# A nanobody against a helical face of FagA

The surface covered by this nanobody is a largely helical face of FagA, a protein from Aquabacterium, where nonpolar and aromatic side chains lie among charged ones. All structures and outcomes described here are computed, and none has been measured.

Target sequence: MERWDFLAMRVRCALYPDDPRVIDQLFTMGGWLHDSGDACAWDVAHRTANVLMDTAEDTALPWQWRCQCLDQVARPLGVMQHIGRMSDAPPHMSSEYRRITQALVQRLSALEIHRESW

Starting nanobody: EVQLVESGGGLVQPGGSLRLSCAASDYTLSTLNVGWYRQAPGKGREFVAAIRWDGDTNYADSVKGRFTISRDNSKNTVYLQMNSLRAEDTAVYYCAAKDPDDWFWKYWGQGTQVTVSS

Co-folded model of the target and the binder:
Amino acid sequence: MERWDFLAMRVRCALYPDDPRVIDQLFTMGGWLHDSGDACAWDVAHRTANVLMDTAEDTALPWQWRCQCLDQVARPLGVMQHIGRMSDAPPHMSSEYRRITQALVQRLSALEIHRESW
Amino acid sequence: EVQLVESGGGLVQPGGSLRLSCAASDYTLSTLNVGWYRQAPGKGREFVAAIRWDGDTNYADSVKGRFTISRDNSKNTVYLQMNSLRAEDTAVYYCAAKDPDDWFWKYWGQGTQVTVSS
């Protein structure tokens, strides 16, 4: 988890705005935390999506970095959507997962529309 | 299609050792995350150990200090060295593999039986 938090800070603060590999490393580290049983897949994917969305919305950061983060939001959202559709999740958890996921999908769609007017 | 074949299972006395192998033909394991799971009769599948494409490892608490996962890229094989075996380690052991950017295990072997009995 601490390695993930370090990568998240590098993305969120645009510490290396010319090297998009850290965005990929953030996503793949989330999968590894799940593989090794260290973190719930939905929770890590949700946090990853929020880091990318918050970064894309931060107008103080370089425009190109914001666009690269926005381009990658679909990856953690896809994990969240997959988990929300799994039949073996508790029913109240599945409903809450889908509600939060849908809110992020709407937020992403709004950002993509604004990007086209940029 | 990636096909994984486990081998090395058998009957062993408590305190004994076994080494399981997971091999793939026609595909390279060196770029994949590889994990071991086990399933005892009447129980769900349980995480045992995983090795990341870059060599990082993680273990279930129940096997830490007793089991070691390793990778031999020259033989395209992942090993699980199991020492100080206990009756509760009795299970079918499954190898699994996936690309590091996938969050869900994609390829599974058919399993190898490990029985720890006096």

Numbering runs sequentially along each chain, without an antibody scheme. At the outset, the binder's CDR2 lies against target Trp32, CDR1 reaches target Asp35, and CDR3 covers a nonpolar patch including target Phe27 and Val79. Each variant is compared with the baseline, the best design so far.

## 1. Asp56→Phe

As a result of Asp56→Phe, predicted affinity falls sharply. In CDR2, Asp56 forms a salt bridge with target Arg3 and both rests against and hydrogen-bonds to target Trp32. Phenylalanine can make neither polar bond, which may explain why the variant finds no reliable binding position.

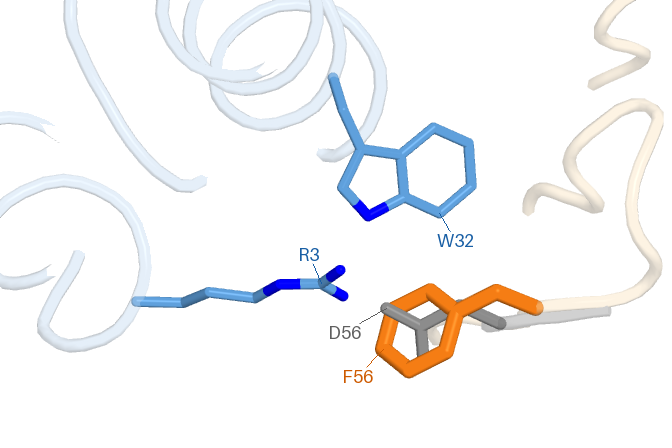
Asp56→Phe near target Arg3 and Trp32, with the old side chain gray, the new one orange and target residues blue. Here and below, any dashes link polar atoms that lie close in one sampled model; the text counts only contacts that most of the models share.

## 2. Asn58→Asp

Should Asn58→Asp be made, recognition of the target is predicted to deteriorate. This CDR2 asparagine hydrogen-bonds to target Ser36 and Asp38. Aspartate keeps the Ser36 bond but sets a negative charge beside Asp38, a likely source of repulsion. Binder Asp56 also loses its hydrogen bond to target Trp32.

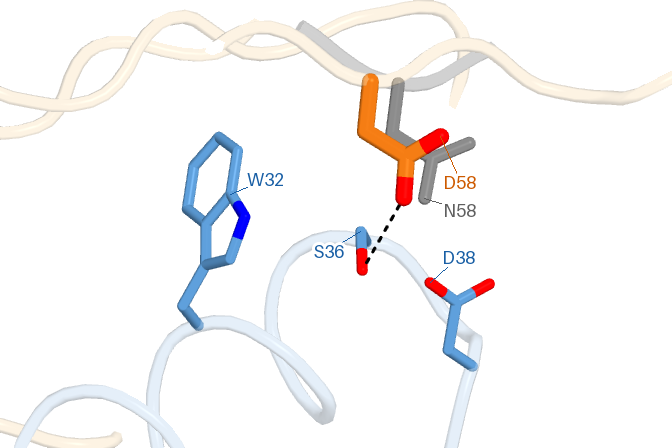
Asn58→Asp with target Trp32, Ser36 and Asp38.

## 3. Ile51→Thr

Set against the baseline, Ile51→Thr is computed to be about equivalent. Either side chain at this CDR2 position only grazes target Trp32, so the added polarity probably has little to act on. The swap is not retained.

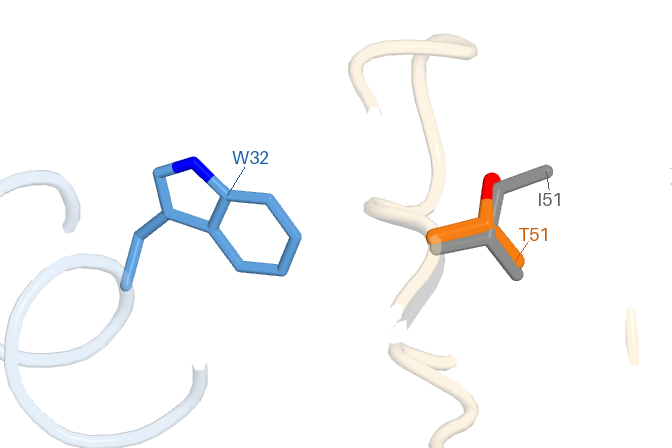
Ile51→Thr beside target Trp32.

## 4. Asp56→Glu

With Asp56→Glu installed, the nanobody is predicted to bind about as well as before. Glutamate preserves the salt bridge to target Arg3, along with the hydrogen bond and packing at target Trp32. The site appears to tolerate a longer acid, but the baseline stays unchanged.

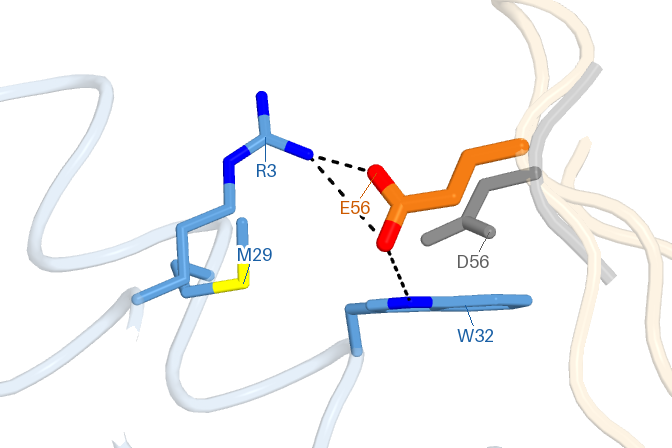
Asp56→Glu with target Arg3, Met29 and Trp32.

## 5. Asp56→Gly

The Asp56→Gly variant shows a large loss of predicted affinity. Glycine removes the side chain that engages target Arg3 and Trp32, and no dependable pose emerges. Since a bulky residue and a minimal one both fail where glutamate holds, the carboxylate seems to be what matters.

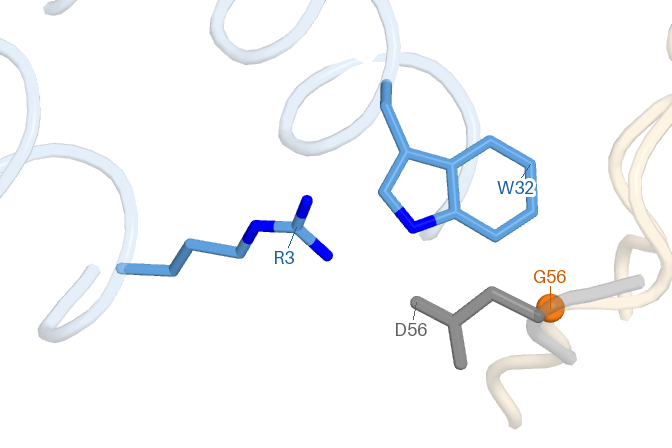
Asp56→Gly near target Arg3 and Trp32.

## 6. Trp103→Ile

For this binder, Trp103→Ile severely hinders predicted binding. The CDR3 tryptophan lies across target Phe27, Gly30, Gly31, Ala41, Val44, Ala45 and Val79, and hydrogen-bonds to the Phe27 backbone. Such small target residues leave room for a broad ring, which isoleucine probably cannot fill. The variant's placement is uncertain.

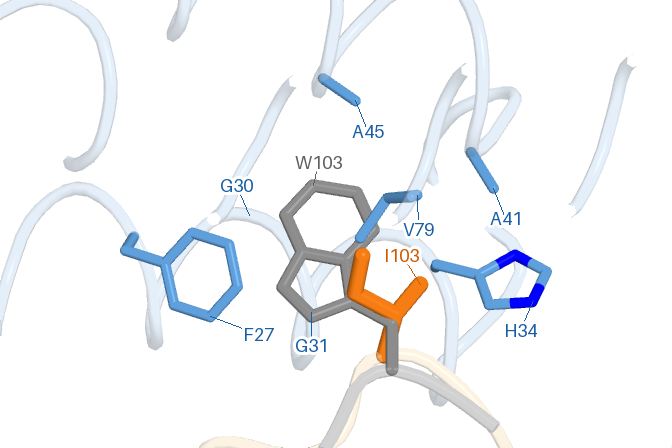
Trp103→Ile laid onto the earlier design's pose, with target residues including Phe27, Gly31 and Val79.

## 7. Asn33→Ser

As a result of Asn33→Ser, predicted affinity increases. The CDR1 asparagine hydrogen-bonds to target Asp35, whereas serine makes no lasting target contact.

The benefit seems indirect, as if the smaller residue lets the binder settle differently. Framework Tyr37 gains a hydrogen bond to the backbone of target Asp35. Binder Arg52 leaves the like charge of target Arg3, forming a salt bridge with target Asp24 and a hydrogen bond to target Thr28. Meanwhile, binder Asp56 loses its bonds to Arg3 and Trp32. This variant becomes the baseline.

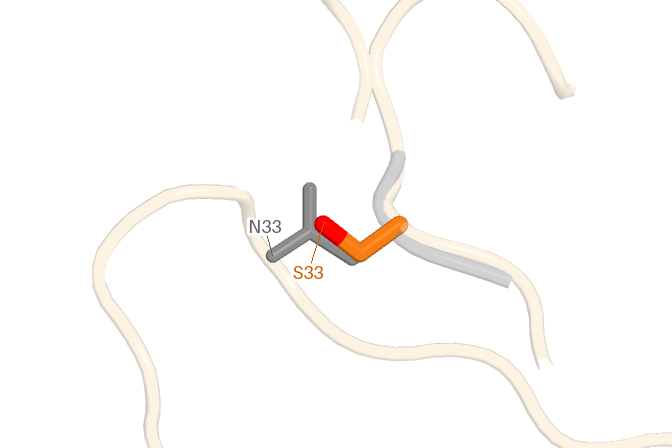
Asn33→Ser, with the old binder laid onto the new pose and no target residue close enough to be drawn.

## 8. Phe104→Tyr

Should Phe104→Tyr be made, modelled recognition deteriorates badly. In CDR3, Phe104 nestles among target His34, Ala41, Val79, His82 and Ile83. Tyrosine adds only a hydroxyl, yet no convincing complex forms. The mostly nonpolar site may lack the space or a bonding partner for that group.

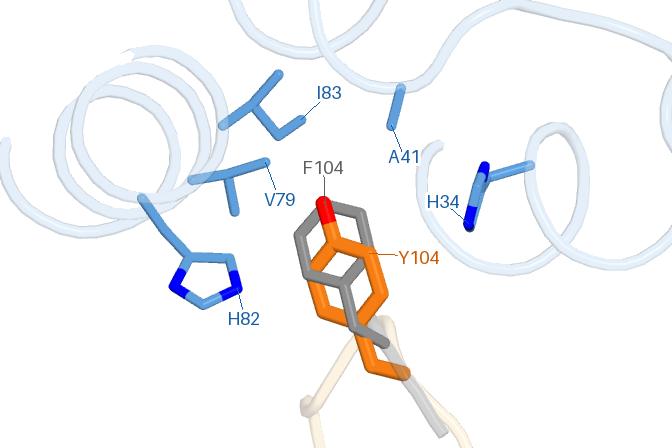
Phe104→Tyr among target His34, Ala41, Val79, His82 and Ile83.

## 9. Trp103→Met

Compared with the baseline, Trp103→Met is computed to be far worse. Tryptophan still covers the patch around target Gly30 and Gly31, though here without the Phe27 hydrogen bond. Flexible methionine yields no secure pose, suggesting that the flat ring matters in its own right.

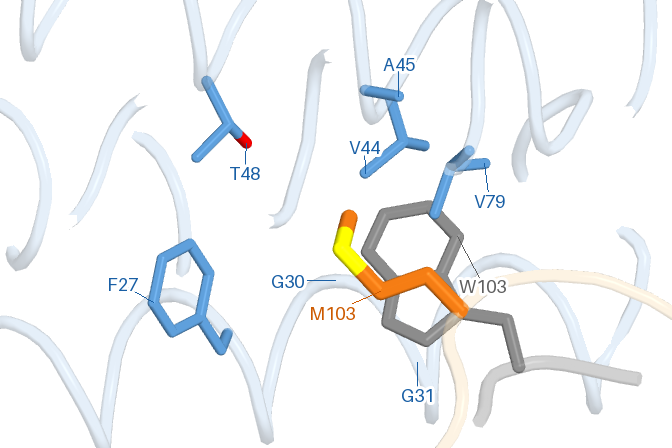
Trp103→Met with target residues including Phe27, Gly30, Gly31 and Val79.

## 10. Arg52→Thr

With Arg52→Thr installed, the nanobody is predicted to be an equivalent binder. This CDR2 position gives up its salt bridge to target Asp24 and its contacts with target Thr28, and leans on target Trp32 instead. The new packing may offset the loss, as exposed salt bridges often contribute little. The baseline keeps arginine.

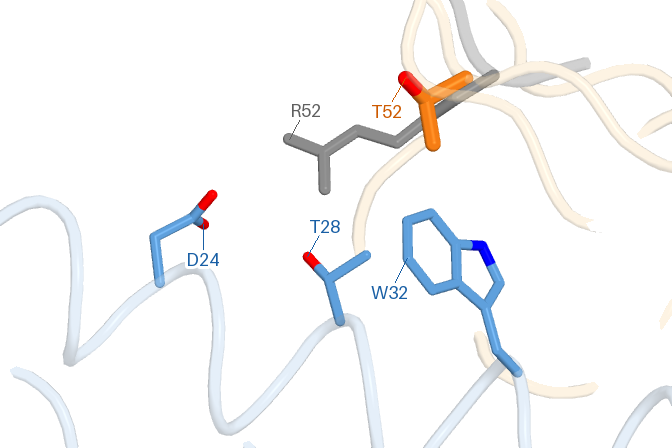
Arg52→Thr with target Asp24, Thr28 and Trp32.

## 11. Trp103→Ile

The Trp103→Ile variant, now carrying Ser33, shows a steep loss of predicted affinity. Tryptophan's broad contact with target Phe27, Val79 and their small neighbors gives way to an unresolved pose. The rearranged interface apparently depends on the ring as the original does.

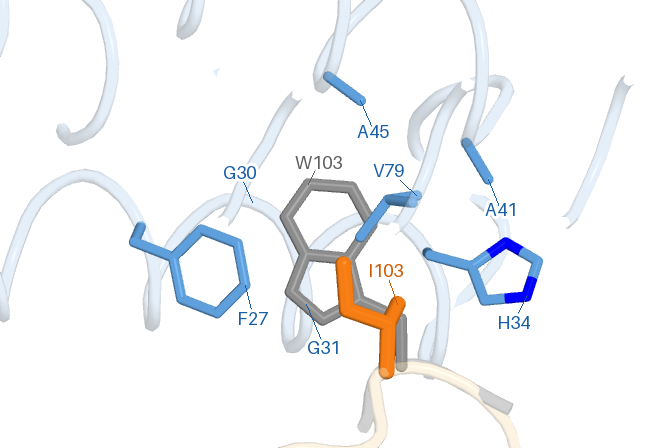
Trp103→Ile laid onto the earlier design's pose, near target Phe27, Gly30, Ala45 and Val79.

## 12. Asp56→Glu

For the Ser33 binder, Asp56→Glu is predicted to be binding-neutral. Aspartate now merely brushes target Trp32, and glutamate only skims Trp32 and target Thr28. Neither forms a salt bridge, so the extra length seems to offer little. Aspartate stays.

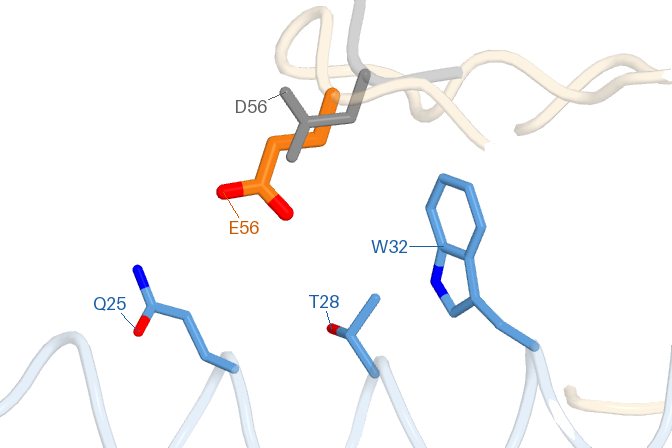
Asp56→Glu with target Gln25, Thr28 and Trp32.

## 13. Asn58→Tyr

As a result of Asn58→Tyr, predicted affinity drops steeply. In this baseline Asn58 rests against target Trp32, and tyrosine does the same. The contacts do not explain the decline.

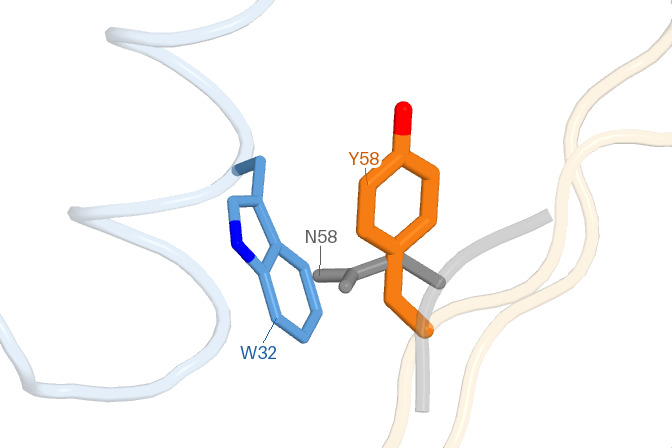
Asn58→Tyr beside target Trp32.

## 14. Arg52→Glu

Should Arg52→Glu be made, recognition is predicted to improve. Glutamate forfeits the salt bridge to target Asp24 and the hydrogen bond to target Thr28, but lies against both Thr28 and target Trp32 and hydrogen-bonds to the latter. Threonine touches Trp32 without that bond and only breaks even, so accepting a bond from the indole may be the advantage.

Elsewhere, binder Tyr37 shifts its hydrogen bond from the backbone of target Asp35 to the side chain, and binder Trp103 regains its bond to target Phe27. Binder Lys98 loses its salt bridge with Asp35. The swap joins Ser33 in the baseline.

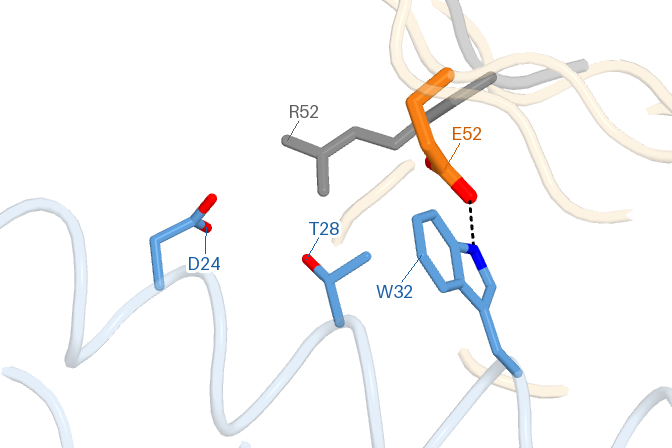
Arg52→Glu with target Asp24, Thr28 and Trp32.

## 15. Asn58→Leu

Measured against the baseline in the model, Asn58→Leu is far worse. Asparagine sits against target Trp32, while the similarly sized leucine leaves the complex poorly defined. With aspartate and tyrosine also disfavored, the position seems to prefer a compact, uncharged, polar side chain.

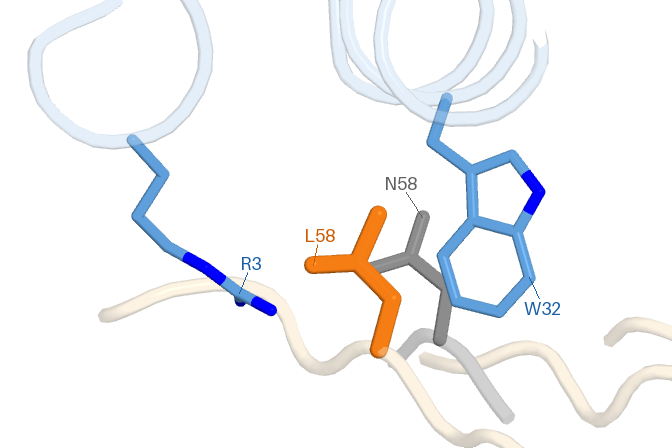
Asn58→Leu near target Arg3 and Trp32.

## 16. Trp103→Leu

With Trp103→Leu installed, the nanobody is expected to be a much inferior binder. Leucine cannot donate the hydrogen bond to the backbone of target Phe27 and offers less surface to the surrounding patch. No trustworthy pose results, suggesting again that hydrophobicity alone is insufficient.

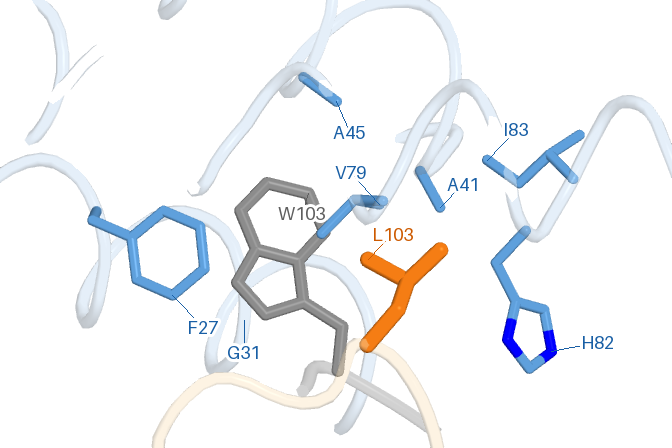
Trp103→Leu laid onto the earlier design's pose, with target residues including Phe27, Ala41 and Val79.

## 17. Trp103→Tyr

The Trp103→Tyr variant brings a large loss of predicted affinity, with no settled placement. Tyrosine is aromatic and can donate a hydrogen bond, but its ring is smaller and its donor sits elsewhere. It probably cannot match tryptophan's fit against target Phe27, Gly31 and Val79.

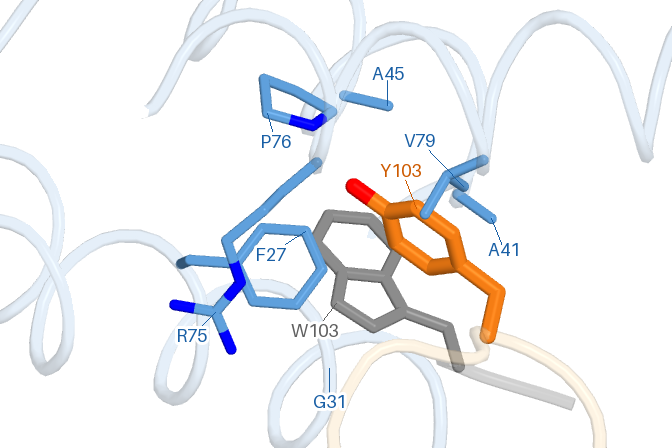
Trp103→Tyr laid onto the earlier design's pose, near target Phe27, Gly31, Arg75 and Val79.

## What FagA wants from a binder

The best design overall is Asn33→Ser/Arg52→Glu, predicted to bind far better than the starting nanobody through a confidently modelled interface.

Final nanobody: EVQLVESGGGLVQPGGSLRLSCAASDYTLSTLSVGWYRQAPGKGREFVAAIEWDGDTNYADSVKGRFTISRDNSKNTVYLQMNSLRAEDTAVYYCAAKDPDDWFWKYWGQGTQVTVSS

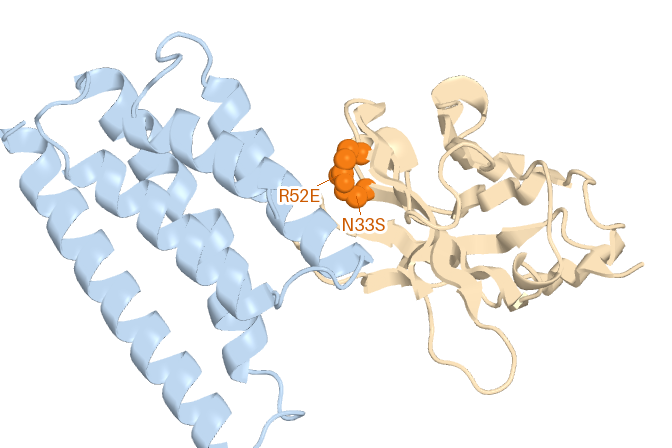
The final complex, with the target pale blue, the binder pale orange and side chains that differ from the start as orange spheres.

The predictions favor an aromatic core in CDR3: tryptophan at binder position 103, over target Phe27, Gly30 and Gly31, and phenylalanine at 104, against target His34, Val79, His82 and Ile83. Around it, binder Asp101 pairs with target Arg75, while binder Tyr37, Phe47 and Trp105 engage target Asp35, although these positions go untested.

Around target Trp32, the predictions favor polar CDR2 side chains: a hydrogen-bonding glutamate at 52, asparagine at 58, and either acid at 56. In CDR1, they prefer a small serine at 33, even at the cost of a direct bond.

The swaps to avoid, on these predictions, are smaller replacements for Trp103, a hydroxyl on Phe104, and aspartate, leucine or tyrosine at 58. Phenylalanine and glycine at 56 are also disfavored, at least in the starting arrangement where that position pairs with target Arg3.